Interviewer: What is the target, and where does the antibody sit?

Designer: It is a putative DNA-binding protein of the MmcQ/YjbR family, from Actinomycetes. The site spans loops and strands, mixing aromatic and charged side chains. Every structure and outcome here is a computed prediction, with no experiment behind it.

Interviewer: The target sequence is MLSGEQLQQIARRTADSPPGVSNGRPFTQTLDVYKVTDKVFLIVTDDPDELVITVKAEPDHGSALRREHPTITRGRYPDKDHWVSVGAGSGIGEDLIEDLVEGSYQRVRDALPRKEQPDST

The starting antibody Fv is VH: EVQLVQSGAEVKKPGSSVKVSCKASGGDTSIKTLSWVRQAPGQGLEWMGGIFDFLGGINYAQKFQGRVTITADESTSTAYMELSSLRSEDTAVYYCARGPSEDNAVLLESWGQGTLVTVSS VL: NFMLTQPHSVSESPGKTVTISCTRSSGSIRSGYVYWYQQRPGSAPTTVIYRNSNRPSGVPDRFSGSIDSSSNSASLTISGLKTEDEADYYCQSLDDRTFRYVFGGGTKLTVL

Folding the sequences together gives this model.
């Protein structure tokens, strides 16, 4: 079972791979925020009492994830139905974290105007 | 330099609604990150809610949840705040305020001139 | 959400130094950045300090901001006080658990 630190390390590594990504702490010292162009797709929470990541997901997909995994909860950020927060737990493996981060990136990228999307080649 | 120009003062009866506009002009006219703050006579600043487009949503202060609606029209660079079920306690100056960029969205750097809303019988 | 508590008023003579406190009720003051705004009568607020201790362009260096973890507070310090500094001052931070802005109650600075 991955620790919260290991889950966050996998998320950061996955988030850095595709084009157009930047990160910083624009809101608080505790939230490391990853963006594609100017839209957030991943938030890494640097709180030792709450080592989680937060990503975008389709509302139906987010609901299914929350039913299957006790440590996946509704995101606390606007728009709450499109965010899930993921903590360490049974079934929270590397492949799931990679899929969630990649899916969030793709969803947010695809919603940008085409001229603002990073090159895919 | 961006300037935020708000609609004019209004006098309203209890139980009615008010809709205040805030148009960004000059410089970067983005309203993707914009807050509404009010100030009752002789009182302090009170955050009502804001647009956080980089997260995909709008968030409200708990006190105003259910009575306030914040919207935006990107094509005209205009944000709106509508407050319903007005009471005499809602008499205040209503400000819009915007950060310099999504990278510093918490700072309220640019403020509108304020809109006085008077609620009287 | 947490609260930010400021003194209701402070006063000091021209040329002296004043400090305005901003105490966070729960969670660490270091969990969010602290912002300070000045508001003169009849005017919209303007920024004097952002992200704890930074001054925007045009704000005199006699304005400074600091954070004190032991008292769980932020402070705005104005040295070389001038009569034009007479205003209301507000601190502000973001609650990272609810993503909501929190303002302090405000402090009226009187320059005697």
């Amino acid at each position: 079972m991955l620790s919260g630190e290991q889950l966050q390390q996998i998320a950061r590594r996955t988030a850095d791979s595709p084009p157009g990504v930047s990160n910083g702490r624009p809101f608080t010292q505790t939230l490391d925020v990853y963006k594609v162009t100017d839209k957030v797709f991943l938030i890494v929470t640097d709180d030792p009492d709450e080592l989680v990541i937060t990503v975008k997901a389709e509302p139906d997909h987010g609901s299914a994830l929350r039913r299957e995994h006790p440590t996946i909860t509704r995101g606390r950020y606007p728009d709450k139905d499109h965010w899930v927060s993921v903590g360490a737990g049974s079934g929270i493996g590397e492949d799931l974290i990679e899929d969630l981060v990649e899916g969030s990136y793709q969803r947010v990228r695809d919603a940008l105007p085409r001229k603002e999307q990073p090159d895919s080649t | 330099e961006v300037q935020l120009v708000q609609s004019g003062a209004e006098v309203k009866k209890p139980g009615s609604s008010v809709k205040v506009s805030c148009k960004a002009s000059g410089g970067d006219t983005s309203i993707k990150t914009l807050s509404w703050v009010r100030q009752a006579p002789g009182q302090g600043l009170e955050w009502m809610g804001g647009i956080f487009d980089f997260l995909g949503g709008i968030n409200y202060a708990q006190k105003f949840q259910g009575r306030v609606t914040i919207t935006a029209d990107e094509s005209t660079s205009t944000a709106y705040m509508e407050l319903s079920s007005l009471r005499s306690e809602d008499t205040a100056v209503y400000y819009c305020a915007r950060g310099p960029s999504e990278d510093n969205a918490v700072l309220l750097e640019s403020w509108g001139q304020g809109t006085l809303v008077t609620v009287s019988s | 959400n947490f609260m930010l508590t400021q003194p209701h008023s402070v006063s000091e003579s021209p040329g002296k130094t004043v400090t305005i406190s901003c105490t966070r009720s729960s969670g660490s003051i270091r969990s969010g950045y602290v912002y300070w705004y000045q508001q003169r009568p009849g005017s919209a607020p303007t920024t004097v300090i952002y992200r704890n201790s930074n001054r925007p362009s045009g704000v005199p260096d006699r304005f400074s901001g600091s954070i004190d973890s032991s008292s769980n507070s932020a402070s705005l310090t104005i040295s070389g006080l001038k009569t034009e500094d007479e205003a209301d001052y507000y601190c502000q931070s973001l609650d990272d658990r609810t993503f909501r802005y929190v303002f302090g109650g405000g402090t009226k600075l009187t320059v005697l």

Numbering is sequential along each chain. H: and L: mark the antibody's heavy and light chains, and unprefixed residues are the target's. What does L:Y33D+L:R97W do?

Designer: L:Tyr33 lies against Phe27, Thr28 and Gln29 and hydrogen-bonds to the Arg25 backbone, while L:Arg97 forms salt bridges with Asp47 and Glu50. The modelled interface deteriorates. Aspartate scarcely reaches the loop, and tryptophan meets Glu50 and Arg76 without pairing charges. Either loss could be responsible.

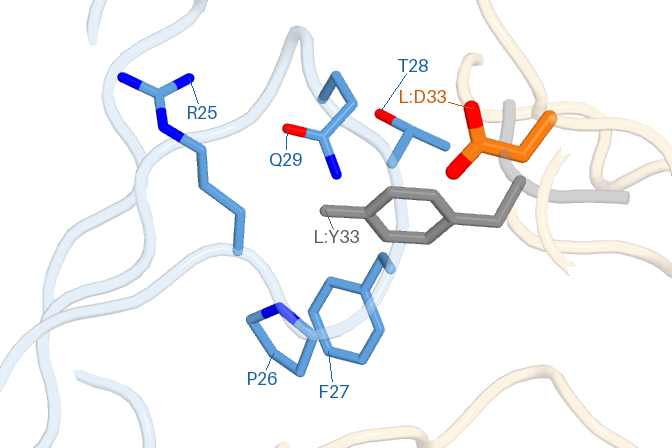
L:Y33D beside Arg25 through Gln29, with the old side chain gray, the new one orange and target residues blue. Throughout, dashed lines are the polar contacts of just the one model drawn; a bond that most other predictions lack is treated as absent in the text.

Interviewer: And H:N104W+H:A105F+L:D96Q?

Designer: Both heavy-chain residues graze Pro26; L:Asp96 contacts Thr28 and Leu31 and hydrogen-bonds to Thr30. The modelled interface holds about level. Phenylalanine covers Pro26 and Phe27, tryptophan finds no lasting partner, and glutamine keeps only Leu31, so gains may offset losses.

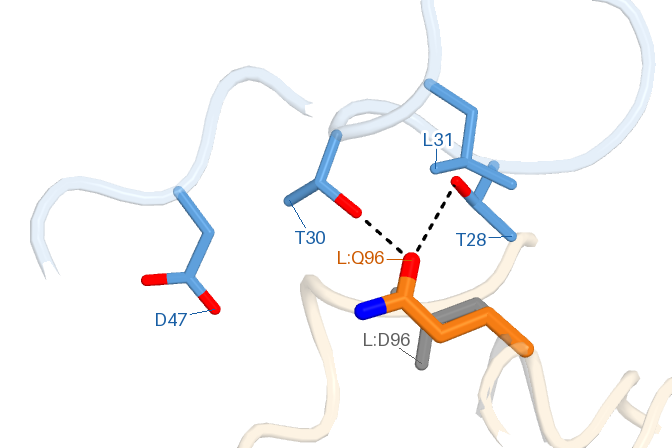
L:D96Q near Thr28, Thr30 and Leu31.

Interviewer: What about H:L55Y+H:D103Y+H:V106Y?

Designer: H:Leu55 nestles among Val40, Pro78 and Trp83, H:Asp103 pairs with Lys35, and H:Val106 touches Phe27. This mutant's modelled interface deteriorates. H:Tyr55 trades Pro78 for Ile43 and Tyr77, H:Tyr106 keeps Phe27, and H:Tyr103 loses the salt bridge. Lost charge or added bulk may explain it.

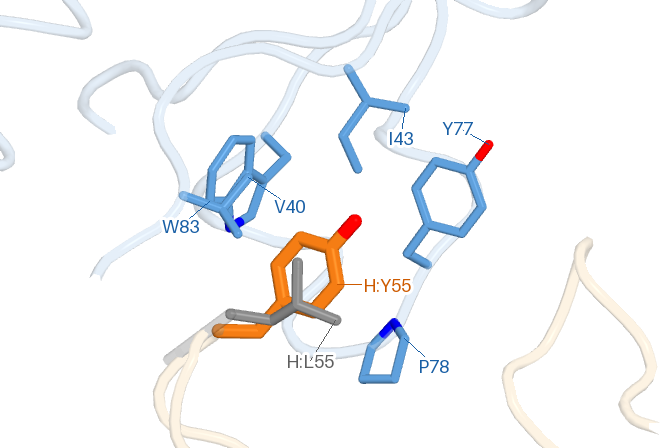
H:L55Y among Val40, Ile43, Tyr77, Pro78 and Trp83.

Interviewer: How does L:G32P+L:Y33R fare?

Designer: L:Gly32 skims Thr28 and Gln29, on the loop L:Tyr33 holds. Little changes in the modelled interface. Proline makes no stable contact, but arginine preserves the tyrosine's packing and hydrogen bond, probably through its length. L:Arg30 also gains a salt bridge to Asp47.

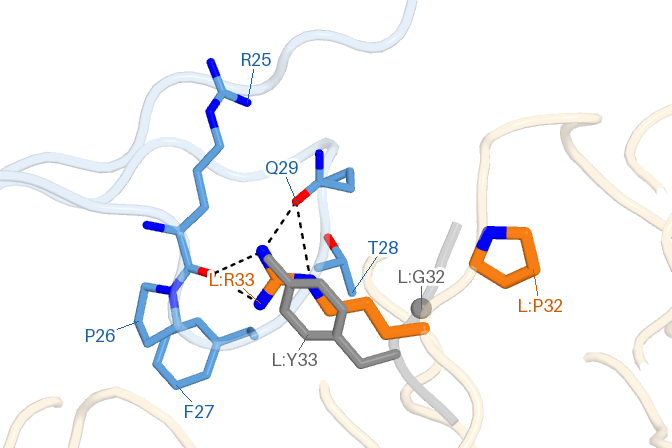
L:G32P+L:Y33R along Arg25 through Gln29.

Interviewer: And L:D96L+L:F99S?

Designer: L:Asp96 bonds to Thr30, and L:Phe99 rests against Phe27, Tyr77 and Pro78. Here the modelled interface deteriorates. Leucine reaches Phe27, Leu31 and Tyr77, but serine engages nothing, and H:Phe54 loses its backbone bond to Val40. Removing the ring from that hydrophobic cluster is a likely cause.

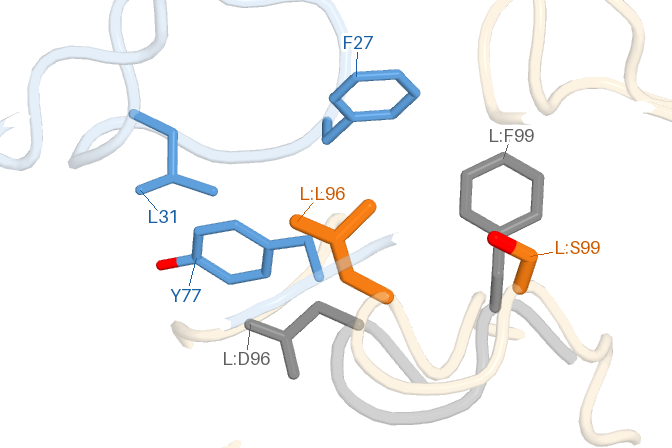
L:D96L+L:F99S near Phe27, Leu31 and Tyr77, with the old binder superimposed on the new pose.

Interviewer: What happens with H:F52I+L:Y33V?

Designer: H:Phe52 has no consistent partner, whereas L:Tyr33 spans the Phe27 loop. The modelled interface deteriorates sharply. Isoleucine reaches Phe27, but valine lets go of Phe27 and Arg25, and H:Leu55 leaves Pro78 and Trp83. Valine may be too short, though either replacement could contribute.

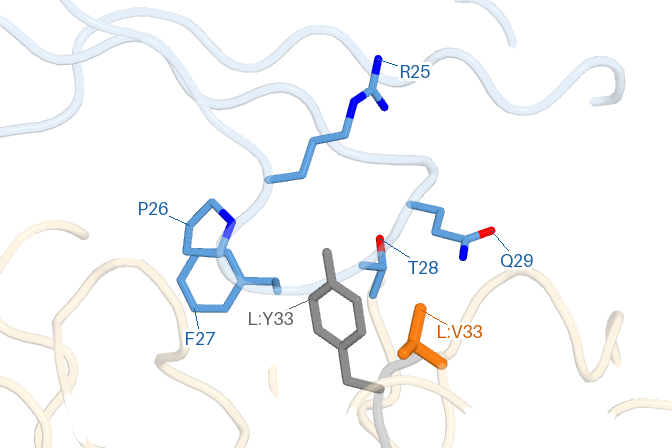
L:Y33V beside Arg25 through Gln29.

Interviewer: And L:S31K+L:R51M?

Designer: L:Ser31 only brushes Thr28 through Thr30, as L:Arg51 does Arg25 and Pro26. The modelled interface improves, and this mutant replaces the start as the working design. Lysine lies along Thr30 and forms a salt bridge with Asp47, while methionine stays peripheral. The new charge pair probably helps, as might removing a positive charge near Arg25.

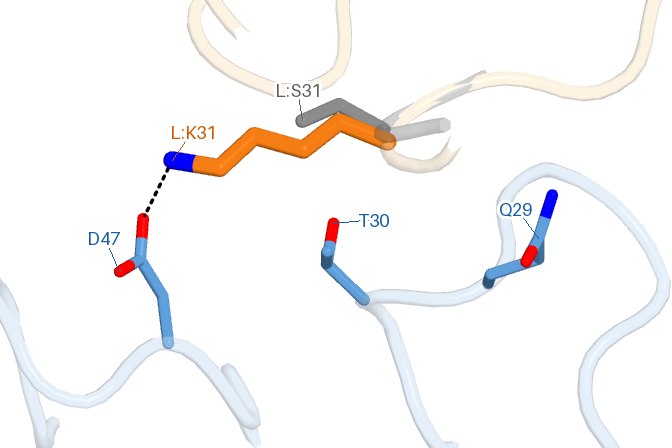
L:S31K with Gln29, Thr30 and Asp47.

Interviewer: What does H:G57R+H:N104F do?

Designer: H:Gly57 sits at the fringe of Pro78 and Asp79, and H:Asn104 grazes Pro26. The modelled interface deteriorates greatly. Arginine presses on Pro78 and Asp79, H:Leu55 loses Pro78, and phenylalanine has no steady partner. A side chain replacing this glycine may displace its neighbours.

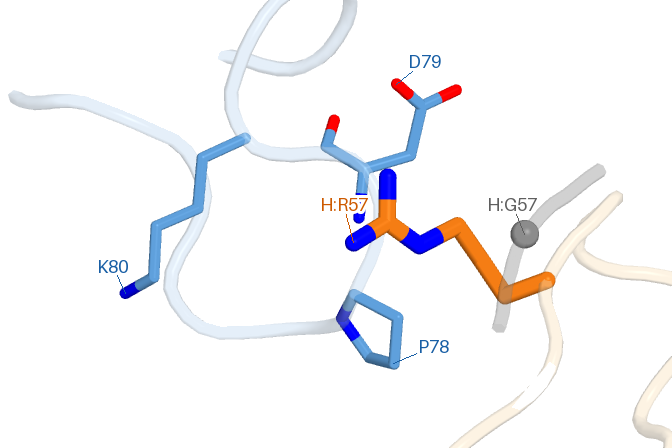
H:G57R near Pro78, Asp79 and Lys80.

Interviewer: How about H:F54N+H:P100A?

Designer: H:Phe54 touches Phe27 and bonds backbone to backbone with Val40; H:Pro100 makes no lasting contact. The modelled interface improves, so both replacements join the working design. Asparagine keeps those interactions, alanine stays uninvolved, and H:Leu55 gains Phe27, although H:Lys32 loses its salt bridge to Asp38. These contacts do not clearly explain the gain.

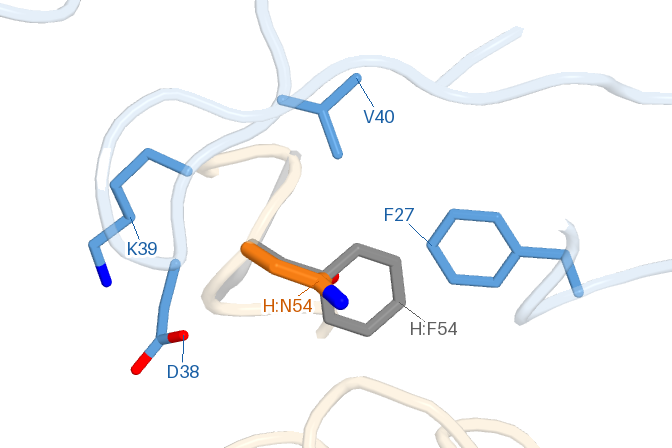
H:F54N with Phe27, Asp38, Lys39 and Val40.

Interviewer: And H:G57E+H:N104F?

Designer: The glycine still barely meets Pro78 and Asp79, and the asparagine Pro26. There is a large deterioration in the modelled interface. Glutamate hydrogen-bonds to Trp83 and the Asp79 backbone, and phenylalanine reaches Pro26, Val33 and Lys35. However, H:Phe52 and H:Leu55 lose Pro78. That disruption, with repulsion from Asp79, plausibly outweighs the additions.

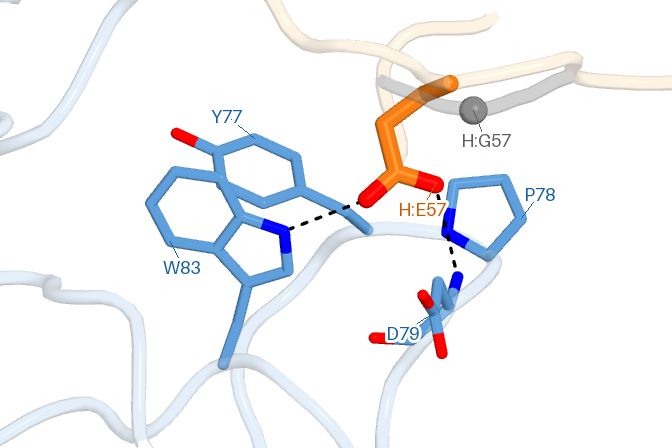
H:G57E among Tyr77, Pro78, Asp79 and Trp83.

Interviewer: What comes of H:T33I+H:G99A+L:R97K?

Designer: Neither heavy-chain residue steadily touches the target, and L:Arg97 now pairs only with Glu50. With these replacements the modelled interface improves, and all enter the working design. Lysine bridges Asp47 and Glu50, while H:Lys32 regains Asp38 and H:Asp103 pairs with Lys35. Isoleucine and alanine remain out of contact but may help position the loops.

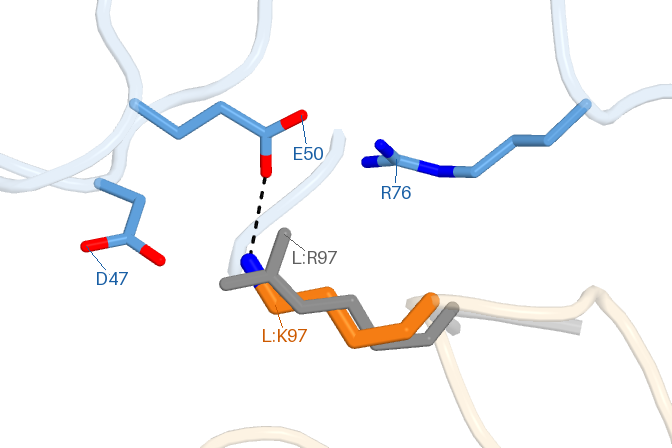
L:R97K with Asp47, Glu50 and Arg76.

Interviewer: And L:Y33F+L:K97R?

Designer: L:Tyr33 holds the Phe27 loop, and L:Lys97 bridges Asp47 and Glu50. The modelled interface is essentially unchanged. Phenylalanine keeps the packing without the hydrogen bonds, and arginine keeps the bridges, suggesting that the tyrosine's hydroxyl is dispensable.

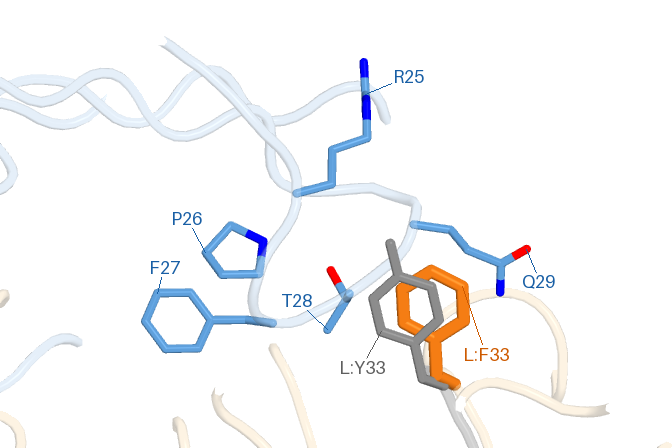
L:Y33F along Arg25 through Gln29.

Interviewer: What about H:G57H+H:E102H?

Designer: H:Gly57 skirts Pro78 and Asp79; H:Glu102 pairs with Lys35, close to the like-charged Asp38. The modelled interface deteriorates severely. H:His57 contacts Tyr77, Asp79 and Trp83, and H:His102 has only a backbone hydrogen bond to Lys35. Salt bridges to Asp38 and Lys39 vanish, as does the Val40 backbone bond. Filling the glycine's space may again disturb its loop, compounded by the lost charge.

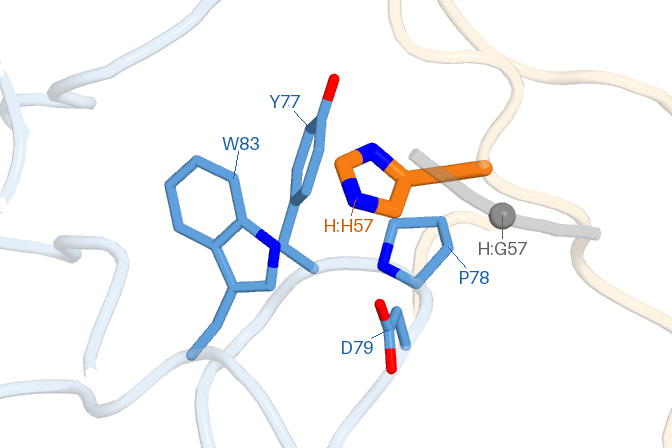
H:G57H beside Tyr77, Pro78, Asp79 and Trp83.

Interviewer: How does L:K31G+L:L94S fare?

Designer: L:Lys31 engages Thr30 and Asp47, and L:Leu94 leans on Phe27 and Thr28. The modelled interface deteriorates by a wide margin. Glycine gives up the salt bridge, and serine exchanges packing for a hydrogen bond to the Phe27 backbone, apparently too little compensation.

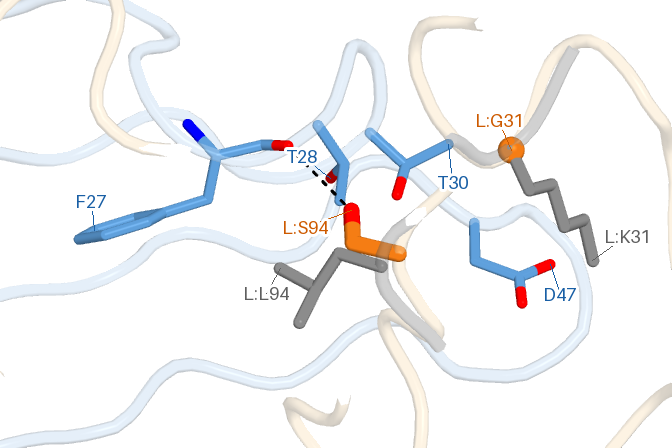
L:K31G+L:L94S near Phe27, Thr28, Thr30 and Asp47.

Interviewer: And L:N52D+L:K97R?

Designer: L:Asn52 hardly reaches Gln29, while L:Lys97 pairs with Asp47 and Glu50. The modelled interface stays much the same. Aspartate remains marginal, and arginine loses the bridges and merely grazes Arg76, so those bridges may not be essential.

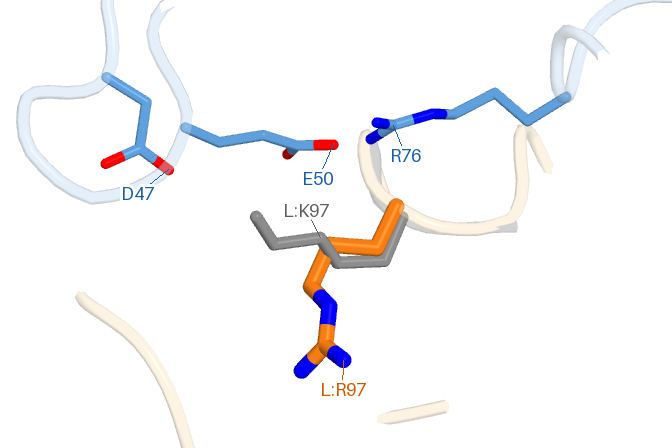
L:K97R near Asp47, Glu50 and Arg76.

Interviewer: What does L:D96Y+L:K97R do?

Designer: L:Asp96 bonds to Thr30 close to Asp47, which L:Lys97 bridges along with Glu50. No clear change shows in the modelled interface. Tyrosine contacts Thr30, Leu31 and Thr45 and hydrogen-bonds to Asp47, and arginine retains the bridges. L:Lys31 stops packing against Thr30, perhaps offsetting the gain.

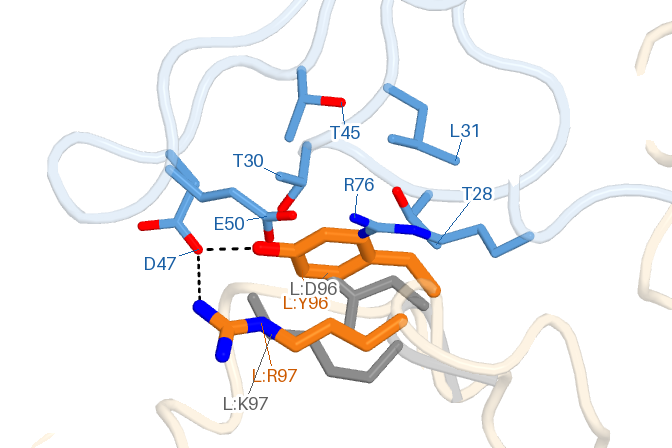
L:D96Y+L:K97R with Thr30, Leu31, Thr45, Asp47 and Glu50.

Interviewer: Which design is best overall?

Designer: The working design carrying H:T33I+H:F54N+H:G99A+H:P100A+L:S31K+L:R51M+L:R97K. Its modelled interface improves greatly on the start and is predicted with confidence.

Its sequence is VH: EVQLVQSGAEVKKPGSSVKVSCKASGGDTSIKILSWVRQAPGQGLEWMGGIFDNLGGINYAQKFQGRVTITADESTSTAYMELSSLRSEDTAVYYCARAASEDNAVLLESWGQGTLVTVSS VL: NFMLTQPHSVSESPGKTVTISCTRSSGSIRKGYVYWYQQRPGSAPTTVIYMNSNRPSGVPDRFSGSIDSSSNSASLTISGLKTEDEADYYCQSLDDKTFRYVFGGGTKLTVL

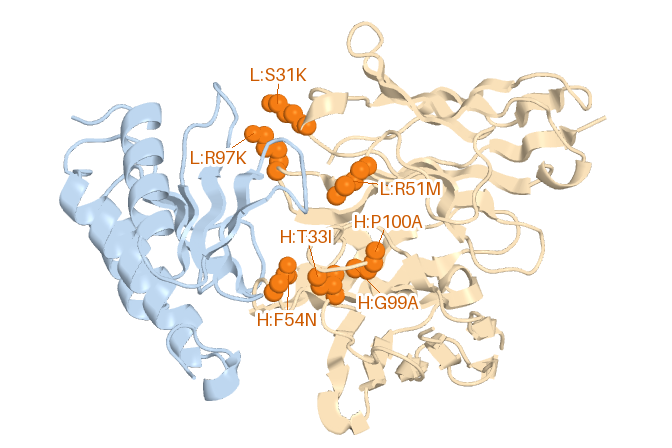
The whole final complex, with the target pale blue, the binder pale orange and side chains that differ from the start as orange spheres.

Interviewer: So what does this target want from a binder?

Designer: Because the replacements come in groups, individual roles are inferred. The predictions favor hydrophobic cover for Phe27 from H:Leu55, H:Val106, L:Leu94 and L:Phe99, with H:Leu55 also reaching Val40, Pro78 and Trp83. Position L:33 suits an aromatic or long side chain lying along the Phe27 loop, whereas H:54 bonds to Val40 through its backbone and needs no ring.

Around that core, they favor complementary charges: lysine at L:31 for Asp47, lysine or arginine at L:97 near Asp47 and Glu50, and acidic residues at H:53 for Lys39 and at H:102 and H:103 for Lys35. Position L:96 tolerates glutamine or tyrosine.

They argue against short side chains at L:33, serine in place of L:Leu94 or L:Phe99, and large replacements for H:Gly57, where new contacts repeatedly come at the expense of existing ones.